# Designing a nanobody against a DUF1488 domain-containing protein

The target was a DUF1488 domain-containing protein from Pseudomonadota, and the sequence used may represent just one of its domains.

Target sequence: MTFRGDCKIEVSAYEISPNAWRAEVSILRVSDGEILLPRTTVRESINTYSNAGTALEVARAYAEAMITAGQFDCSPA

Starting nanobody (VHH): QVQLVESGGGLVQAGGSLRLSCAASGSISGIILDGWYRQAPGKERELVAAINSKGRIDYADSVKGRFTISRDNAKNTVYLQMNSLKPEDTAVYYCNFLHLDRESGGWVLDAYWGKGTPVTVSS

In silico complex, binder last:
Amino acid sequence: MTFRGDCKIEVSAYEISPNAWRAEVSILRVSDGEILLPRTTVRESINTYSNAGTALEVARAYAEAMITAGQFDCSPA
Amino acid sequence: QVQLVESGGGLVQAGGSLRLSCAASGSISGIILDGWYRQAPGKERELVAAINSKGRIDYADSVKGRFTISRDNAKNTVYLQMNSLKPEDTAVYYCNFLHLDRESGGWVLDAYWGKGTPVTVSS
Repeated sequence: MTFRGDCKIEVSAYEISPNAWRAEVSILRVSDGEILLPRTTVRESINTYSNAGTALEVARAYAEAMITAGQFDCSPA
Repeated sequence: QVQLVESGGGLVQAGGSLRLSCAASGSISGIILDGWYRQAPGKERELVAAINSKGRIDYADSVKGRFTISRDNAKNTVYLQMNSLKPEDTAVYYCNFLHLDRESGGWVLDAYWGKGTPVTVSS
């Protein structure tokens, strides 16, 4: 769980087969509960990760990059 | 499928300039973020510059005022102009495109990466 301004980044990982993990990410604005990015599967050219931690870090990094580039309004409502 | 091809890397002396290019093969709509990342040996990959679908730009603090990201939508190409290069800029530079789309099973964020172009800045 990660916050950037008024945005909350939520990530989750799931195992699709032994030692193969993927992640999901969502972004919401805390002050009004607006969903800025709905639950979204992160996909890297069919690559999977050997552990959940790496999948989570990659998904979080993409969300942070989109927020810092101004893709979503993370100012309090 | 989109493939990304970087070019423009090489060896340059400190204070010099390089211009990196990243061309996408095939046209895709829905690119939400274009970016340049770099990774030096023994370090984590770091974001250098990004430009979003609305043209807003973000730079790492270490490159502000020296590097410029730009995009030519007609050529599906993103550029990184690197001026006043320092030895600490030595790294493999990777371009990245993020594509957001709705599929039958839900929303998907596809990340495309180039193979990287090495940049060496000598003192």

Residues are numbered sequentially along each chain, not by an antibody scheme. All structures and binding effects described here came from computation rather than experiment.

The target's site combined a short strand (T40 to V42), its flanking loops (including L37, P38, R43 and E44), and a helical face (Y62, A65, M66, T68, A69) leading into G70 and Q71. In the starting model, the binder's CDR3 paired with the strand, while CDR1 and CDR2 met the helix and the loop beyond it. Each variant was compared with the parent sequence, the best design up to that point. All mutations were in the binder.

## R56->F

R56->F was predicted to bind far worse. In CDR2, R56 had only grazed the target's A69 and G70. The phenylalanine instead lay against target G53, T54 and E57, outside the original site, while binder N52 lost its hydrogen bond to Q71 and binder D58 left T68. The distant new contacts suggest that the binder had shifted its pose.

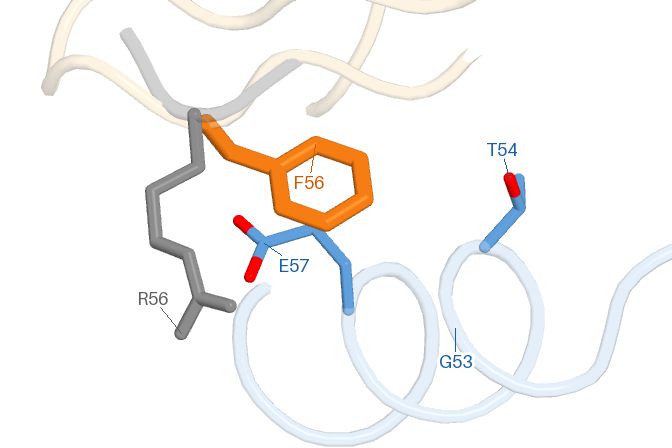
R56->F near target G53, T54 and E57, with the old binder overlaid on the new pose; close-ups show old side chains in gray, new ones in orange and target residues in blue. Dashes in these pictures mark polar contacts in a single prediction; the text counts only contacts that most of the models share.

## V108->Q + A111->Y

The calculation strongly disfavored V108->Q + A111->Y. In CDR3, V108 had rested on the target's R43, and A111 had made a backbone hydrogen bond to R43 while touching E44 and Y62. The variant had no reliable placement on the target. Tyrosine may have been too bulky for the alanine's space, but either mutation could have been responsible.

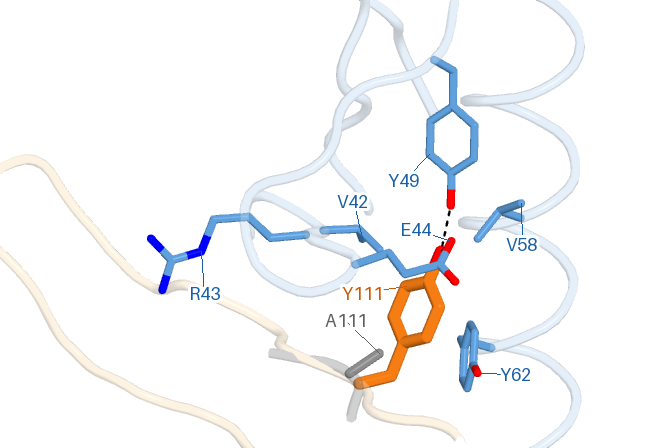
A111->Y with target V42, R43, E44, Y49, V58 and Y62.

## I32->V

I32->V left predicted binding essentially unchanged, and the parent was kept. In CDR1, I32 had touched the target's M66 and Q71, whereas the shorter valine reached only Q71. Binder N52 lost its hydrogen bond to Q71, and binder W113 gained one to E44. This position apparently tolerated a slightly smaller branched side chain.

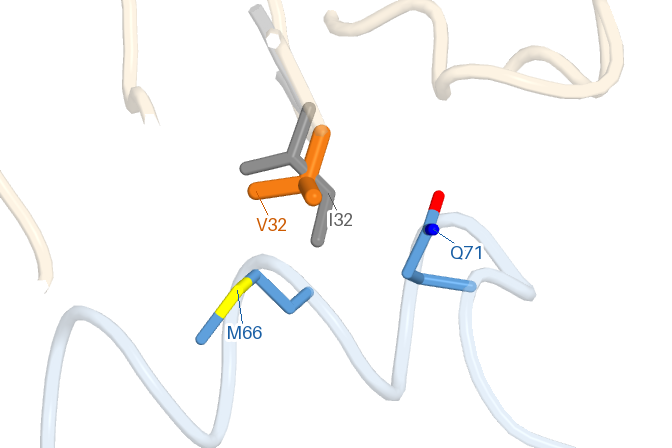
I32->V with target M66 and Q71.

## L33->W

L33->W came out far behind in the prediction. L33, in CDR1, had sat on A65 and M66 of the target helix. Tryptophan kept these contacts and added A69, and CDR3 gained contacts with target V42 and S45. However, binder I32 and N52 lost interactions with Q71, and D58 lost T68. The large ring probably pushed its neighbors away from the helix end.

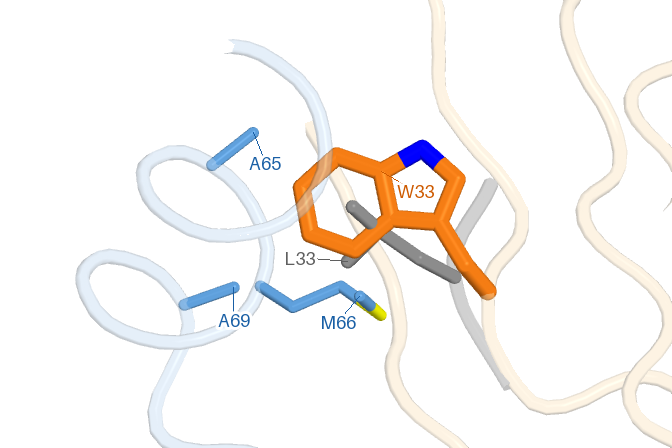
L33->W with target A65, M66 and A69.

## L109->D

L109->D was expected to be a much weaker binder. In CDR3, L109 had formed backbone hydrogen bonds with the target's T41 and R43 while its side chain lay against Y62 and M66. With aspartate, the complex could not be modelled with confidence. Burying a carboxylate against nonpolar surface costs it its water, a likely reason for the loss.

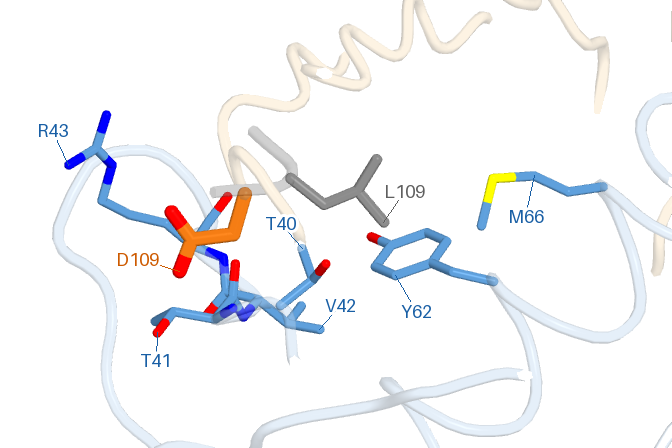
L109->D overlaid on the parent's pose, with target T40, T41, V42, R43, Y62 and M66.

## N96->F + D110->G

For N96->F + D110->G, the predicted effect was strongly negative. N96, at the base of CDR3, had brushed the target's Y62, and phenylalanine found no lasting contact. D110 had lain against target R43 and formed a salt bridge with it, but glycine hardly reached it. Binder A111 lost its backbone bond to R43, and I32 and N52 lost interactions with Q71. Glycine may have loosened the loop, although its effect was not separated from the phenylalanine's.

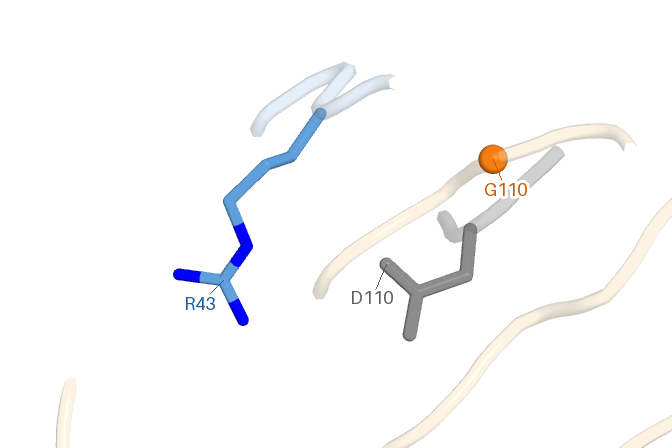
D110->G with target R43.

## L33->Y + V108->A

The prediction placed L33->Y + V108->A far behind the parent. L33 had covered the target's A65 and M66, and V108 had touched R43, but no trustworthy pose emerged for the variant. Crowding by tyrosine would fit the tryptophan result at position 33, though trimming the valine may also have mattered.

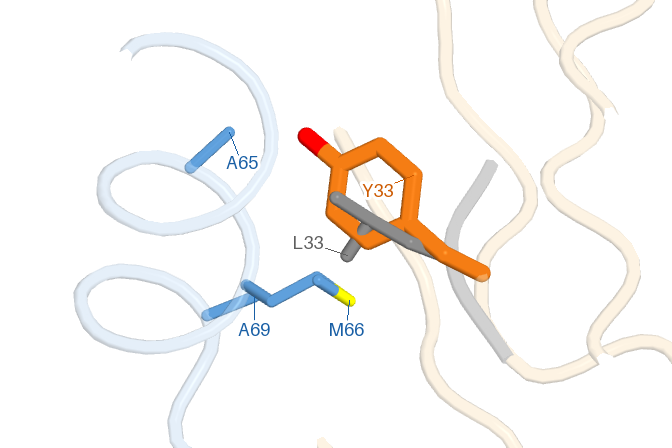
L33->Y with target A65, M66 and A69.

## L33->F + A111->N

L33->F + A111->N was also predicted to bind much worse. It replaced the leucine on the target's A65 and M66 and the alanine beside R43, E44 and Y62, and the binder's placement became uncertain. Another ring at position 33, a larger polar group at 111, or both could have spoiled the fit.

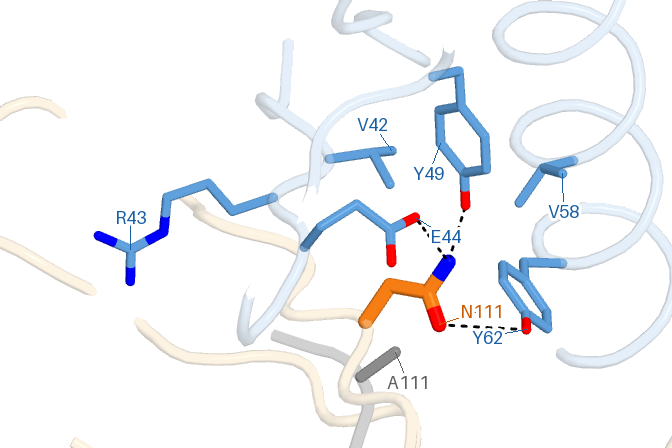
A111->N with target V42, R43, E44, Y49, V58 and Y62.

## D58->E + L109->S

D58->E + L109->S was heavily disfavored by the calculation. D58, in CDR2, had touched the target's T68, and L109 had bridged the strand and helix. No dependable pose was found. Serine is too small and polar to replace leucine's packing on target Y62 and M66, making it the likelier cause, but the longer acid at 58 was not tested alone.

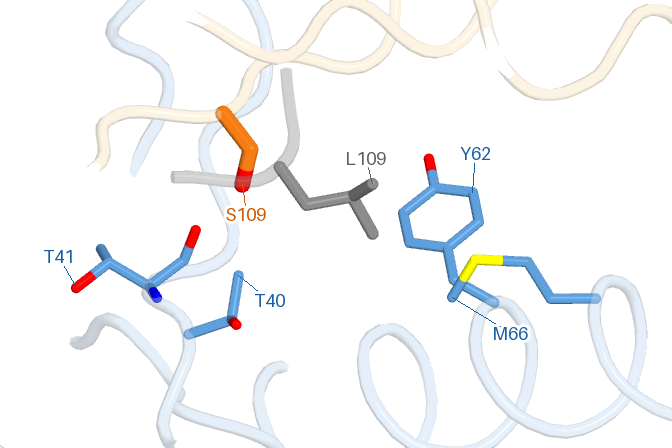
L109->S overlaid on the parent's pose, with target T40, T41, Y62 and M66.

## V108->Q + L109->Y

A much weaker binder was expected from V108->Q + L109->Y. These CDR3 neighbors had contacted the target's T41, R43, Y62 and M66 between them, and the variant lacked a convincing pose. Tyrosine may have been too large for the leucine's place. Glutamine at 108 had already appeared in another poorly placed variant, however, so neither could be singled out.

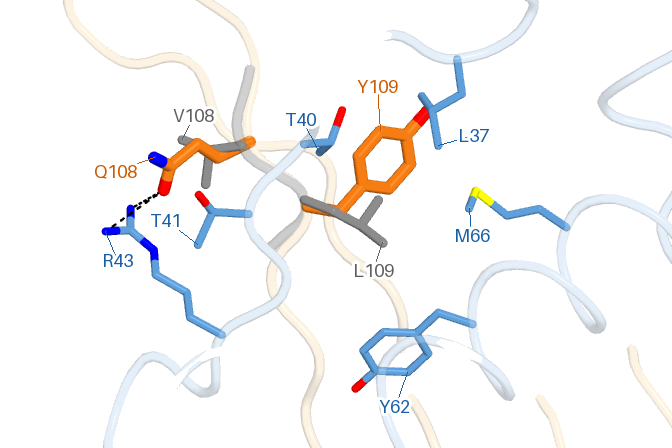
V108->Q + L109->Y with target L37, T40, T41, R43, Y62 and M66.

## E103->Q + V108->H

The predicted effect of E103->Q + V108->H was large and negative. E103, in CDR3, had formed a salt bridge with the target's R43, whereas neutral glutamine made no persistent contact. Histidine retained the valine's contact with R43 and added T41, while binder N52 lost its hydrogen bond to Q71. The missing charge pair was a plausible cause, with the histidine's share unknown.

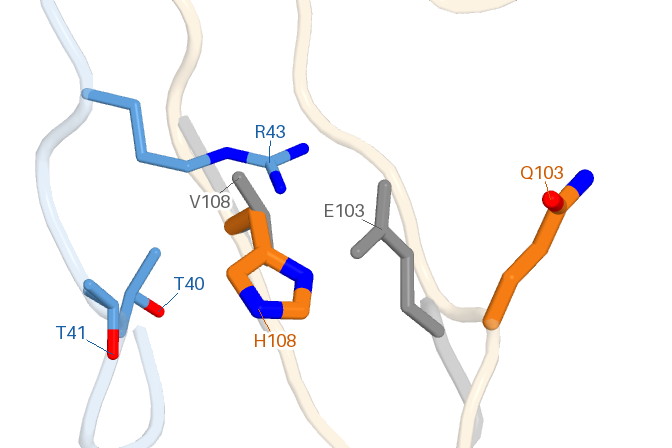
E103->Q + V108->H with target T40, T41 and R43.

## D58->Y

D58->Y was predicted to bind better and became the parent sequence. Both aspartate and tyrosine touched the target's T68, so the contacts alone did not explain the gain. A broad, uncharged ring probably covered this part of the helix better than a short carboxylate, and at a lower cost in displaced water.

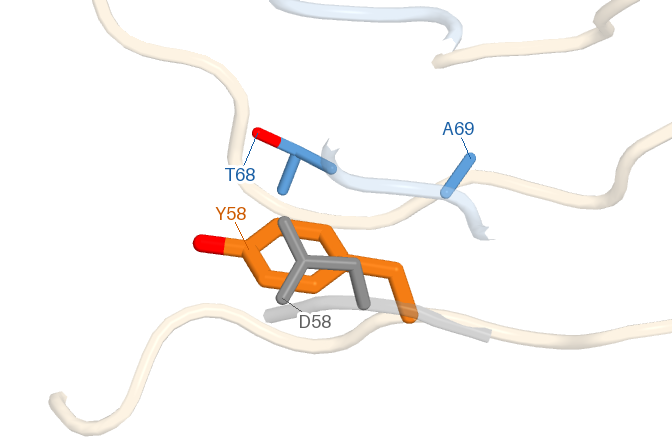
D58->Y with target T68 and A69.

## N52->S + Y58->P

N52->S + Y58->P came out behind the new parent in the prediction, so Y58 stayed. In CDR2, N52 had hydrogen-bonded to the backbone of target A69 and G70 and rested on Q71. Serine bonded to A69 and Q71 but not G70, while proline touched A69 as well as the tyrosine's partner, T68. Binder K54 traded its hydrogen bond to the Q71 backbone for packing, and R56 settled against G70. The altered bonding or the missing aromatic ring could have accounted for the decline.

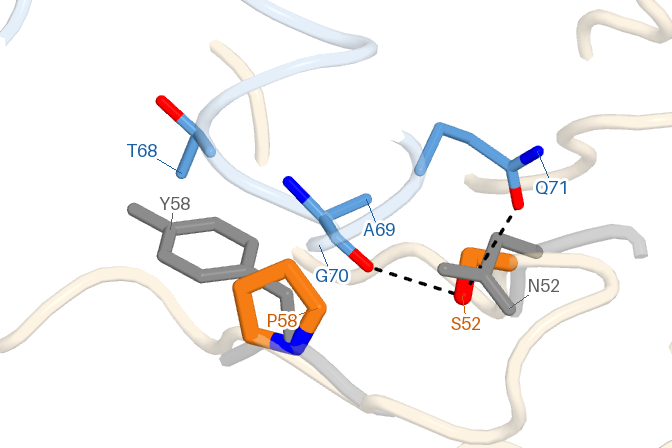
N52->S + Y58->P with target T68, A69, G70 and Q71.

## L98->Y

The calculation put L98->Y far behind. In CDR3, L98 had touched both Y62 and M66 of the target, but tyrosine kept only Y62. In CDR1, I32 lost target M66 and Q71, and L33 lost A65. The larger side chain seems to have lifted the neighboring loop off the helix.

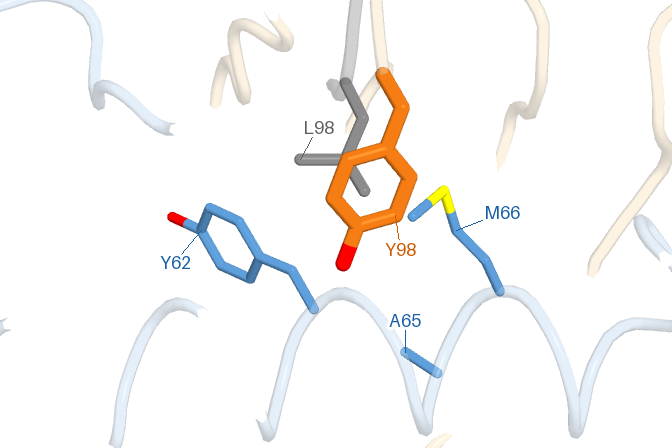
L98->Y with target Y62, A65 and M66.

## D110->Y + A111->P

D110->Y + A111->P was favored by the calculation and became the parent sequence, retaining Y58. Tyrosine gave up the aspartate's salt bridge but still lay against the target's R43, where an aromatic ring could offer a cation-pi interaction. Proline, which lacks a backbone NH, lost the alanine's hydrogen bond to R43, yet extended its packing from target Y62 to V42 and E44. Binder L109 exchanged M66 for V42. Closer packing and a stiffer CDR3 may have outweighed the lost polar bonds, though only the pair can be credited.

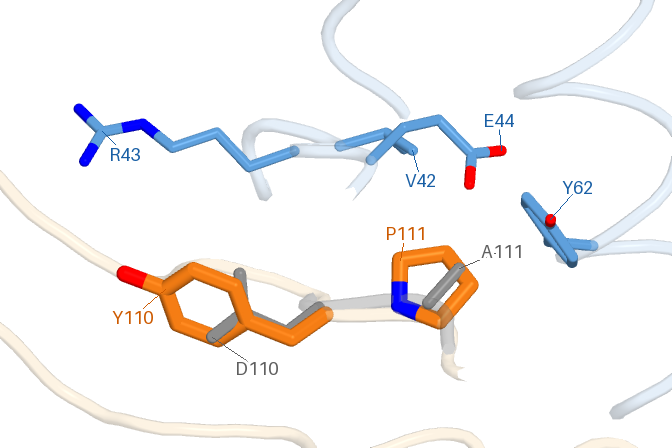
D110->Y + A111->P with target V42, R43, E44 and Y62.

## R56->M

R56->M made no clear difference to predicted binding and was not carried forward. The arginine had only skimmed the target's A69 and G70, and methionine settled on G70. Losing the positive charge was apparently harmless, so the earlier result with phenylalanine more likely reflected its rigid ring.

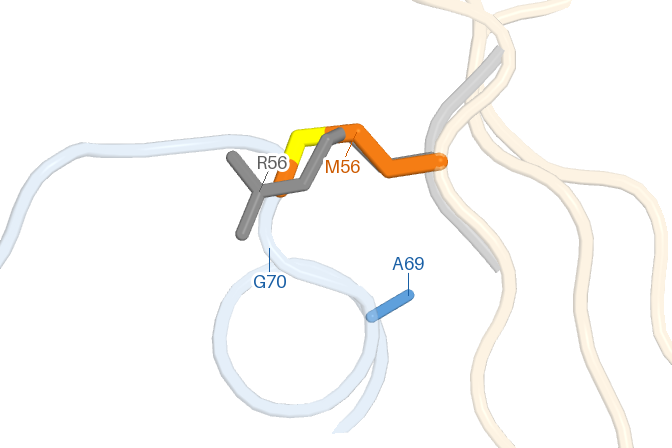
R56->M with target A69 and G70.

## The final design

The best design carried D58->Y + D110->Y + A111->P. It was predicted to bind better than the starting nanobody, and its interface was modelled with confidence.

Final sequence: QVQLVESGGGLVQAGGSLRLSCAASGSISGIILDGWYRQAPGKERELVAAINSKGRIYYADSVKGRFTISRDNAKNTVYLQMNSLKPEDTAVYYCNFLHLDRESGGWVLYPYWGKGTPVTVSS

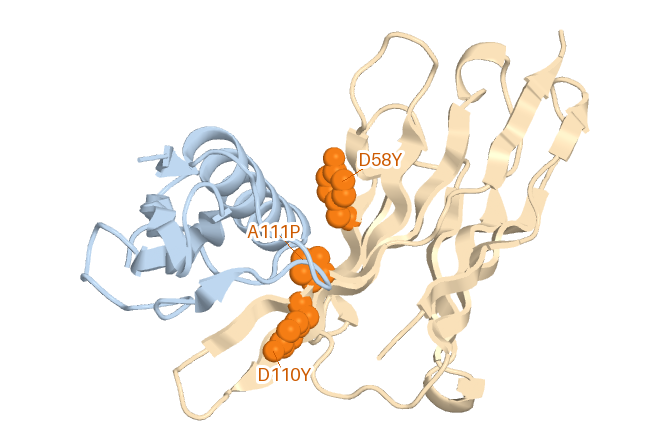
The final complex, with the target in pale blue, the binder in pale orange and side chains that differ from the start as orange spheres.

## What this target wants from a binder

The predictions favored a CDR3 paired with the target's strand, with binder W107 and L109 making backbone bonds to T41 and, for L109, R43. Medium aliphatic side chains suited the helical face: leucine at binder positions 33, 98 and 109, and isoleucine or valine at 32. Framework W113 rested on target Y62 and hydrogen-bonded to it, while binder N52, S53 and K54 supplied hydrogen bonds around target A69 to Q71.

The calculation favored tyrosine at binder position 58, over target T68 and A69, and the pairing of Y110 against R43 with compact P111 against V42, E44 and Y62. It supported keeping E103 and V108 beside R43, although neither was changed alone. Position 56 accepted flexible arginine or methionine.

On these predictions, the mutations to avoid were large rings at 33, 56 and 98 and aspartate at 109. Evidence against serine or tyrosine at 109, glycine at 110, and tyrosine or asparagine at 111 came only from combined mutations.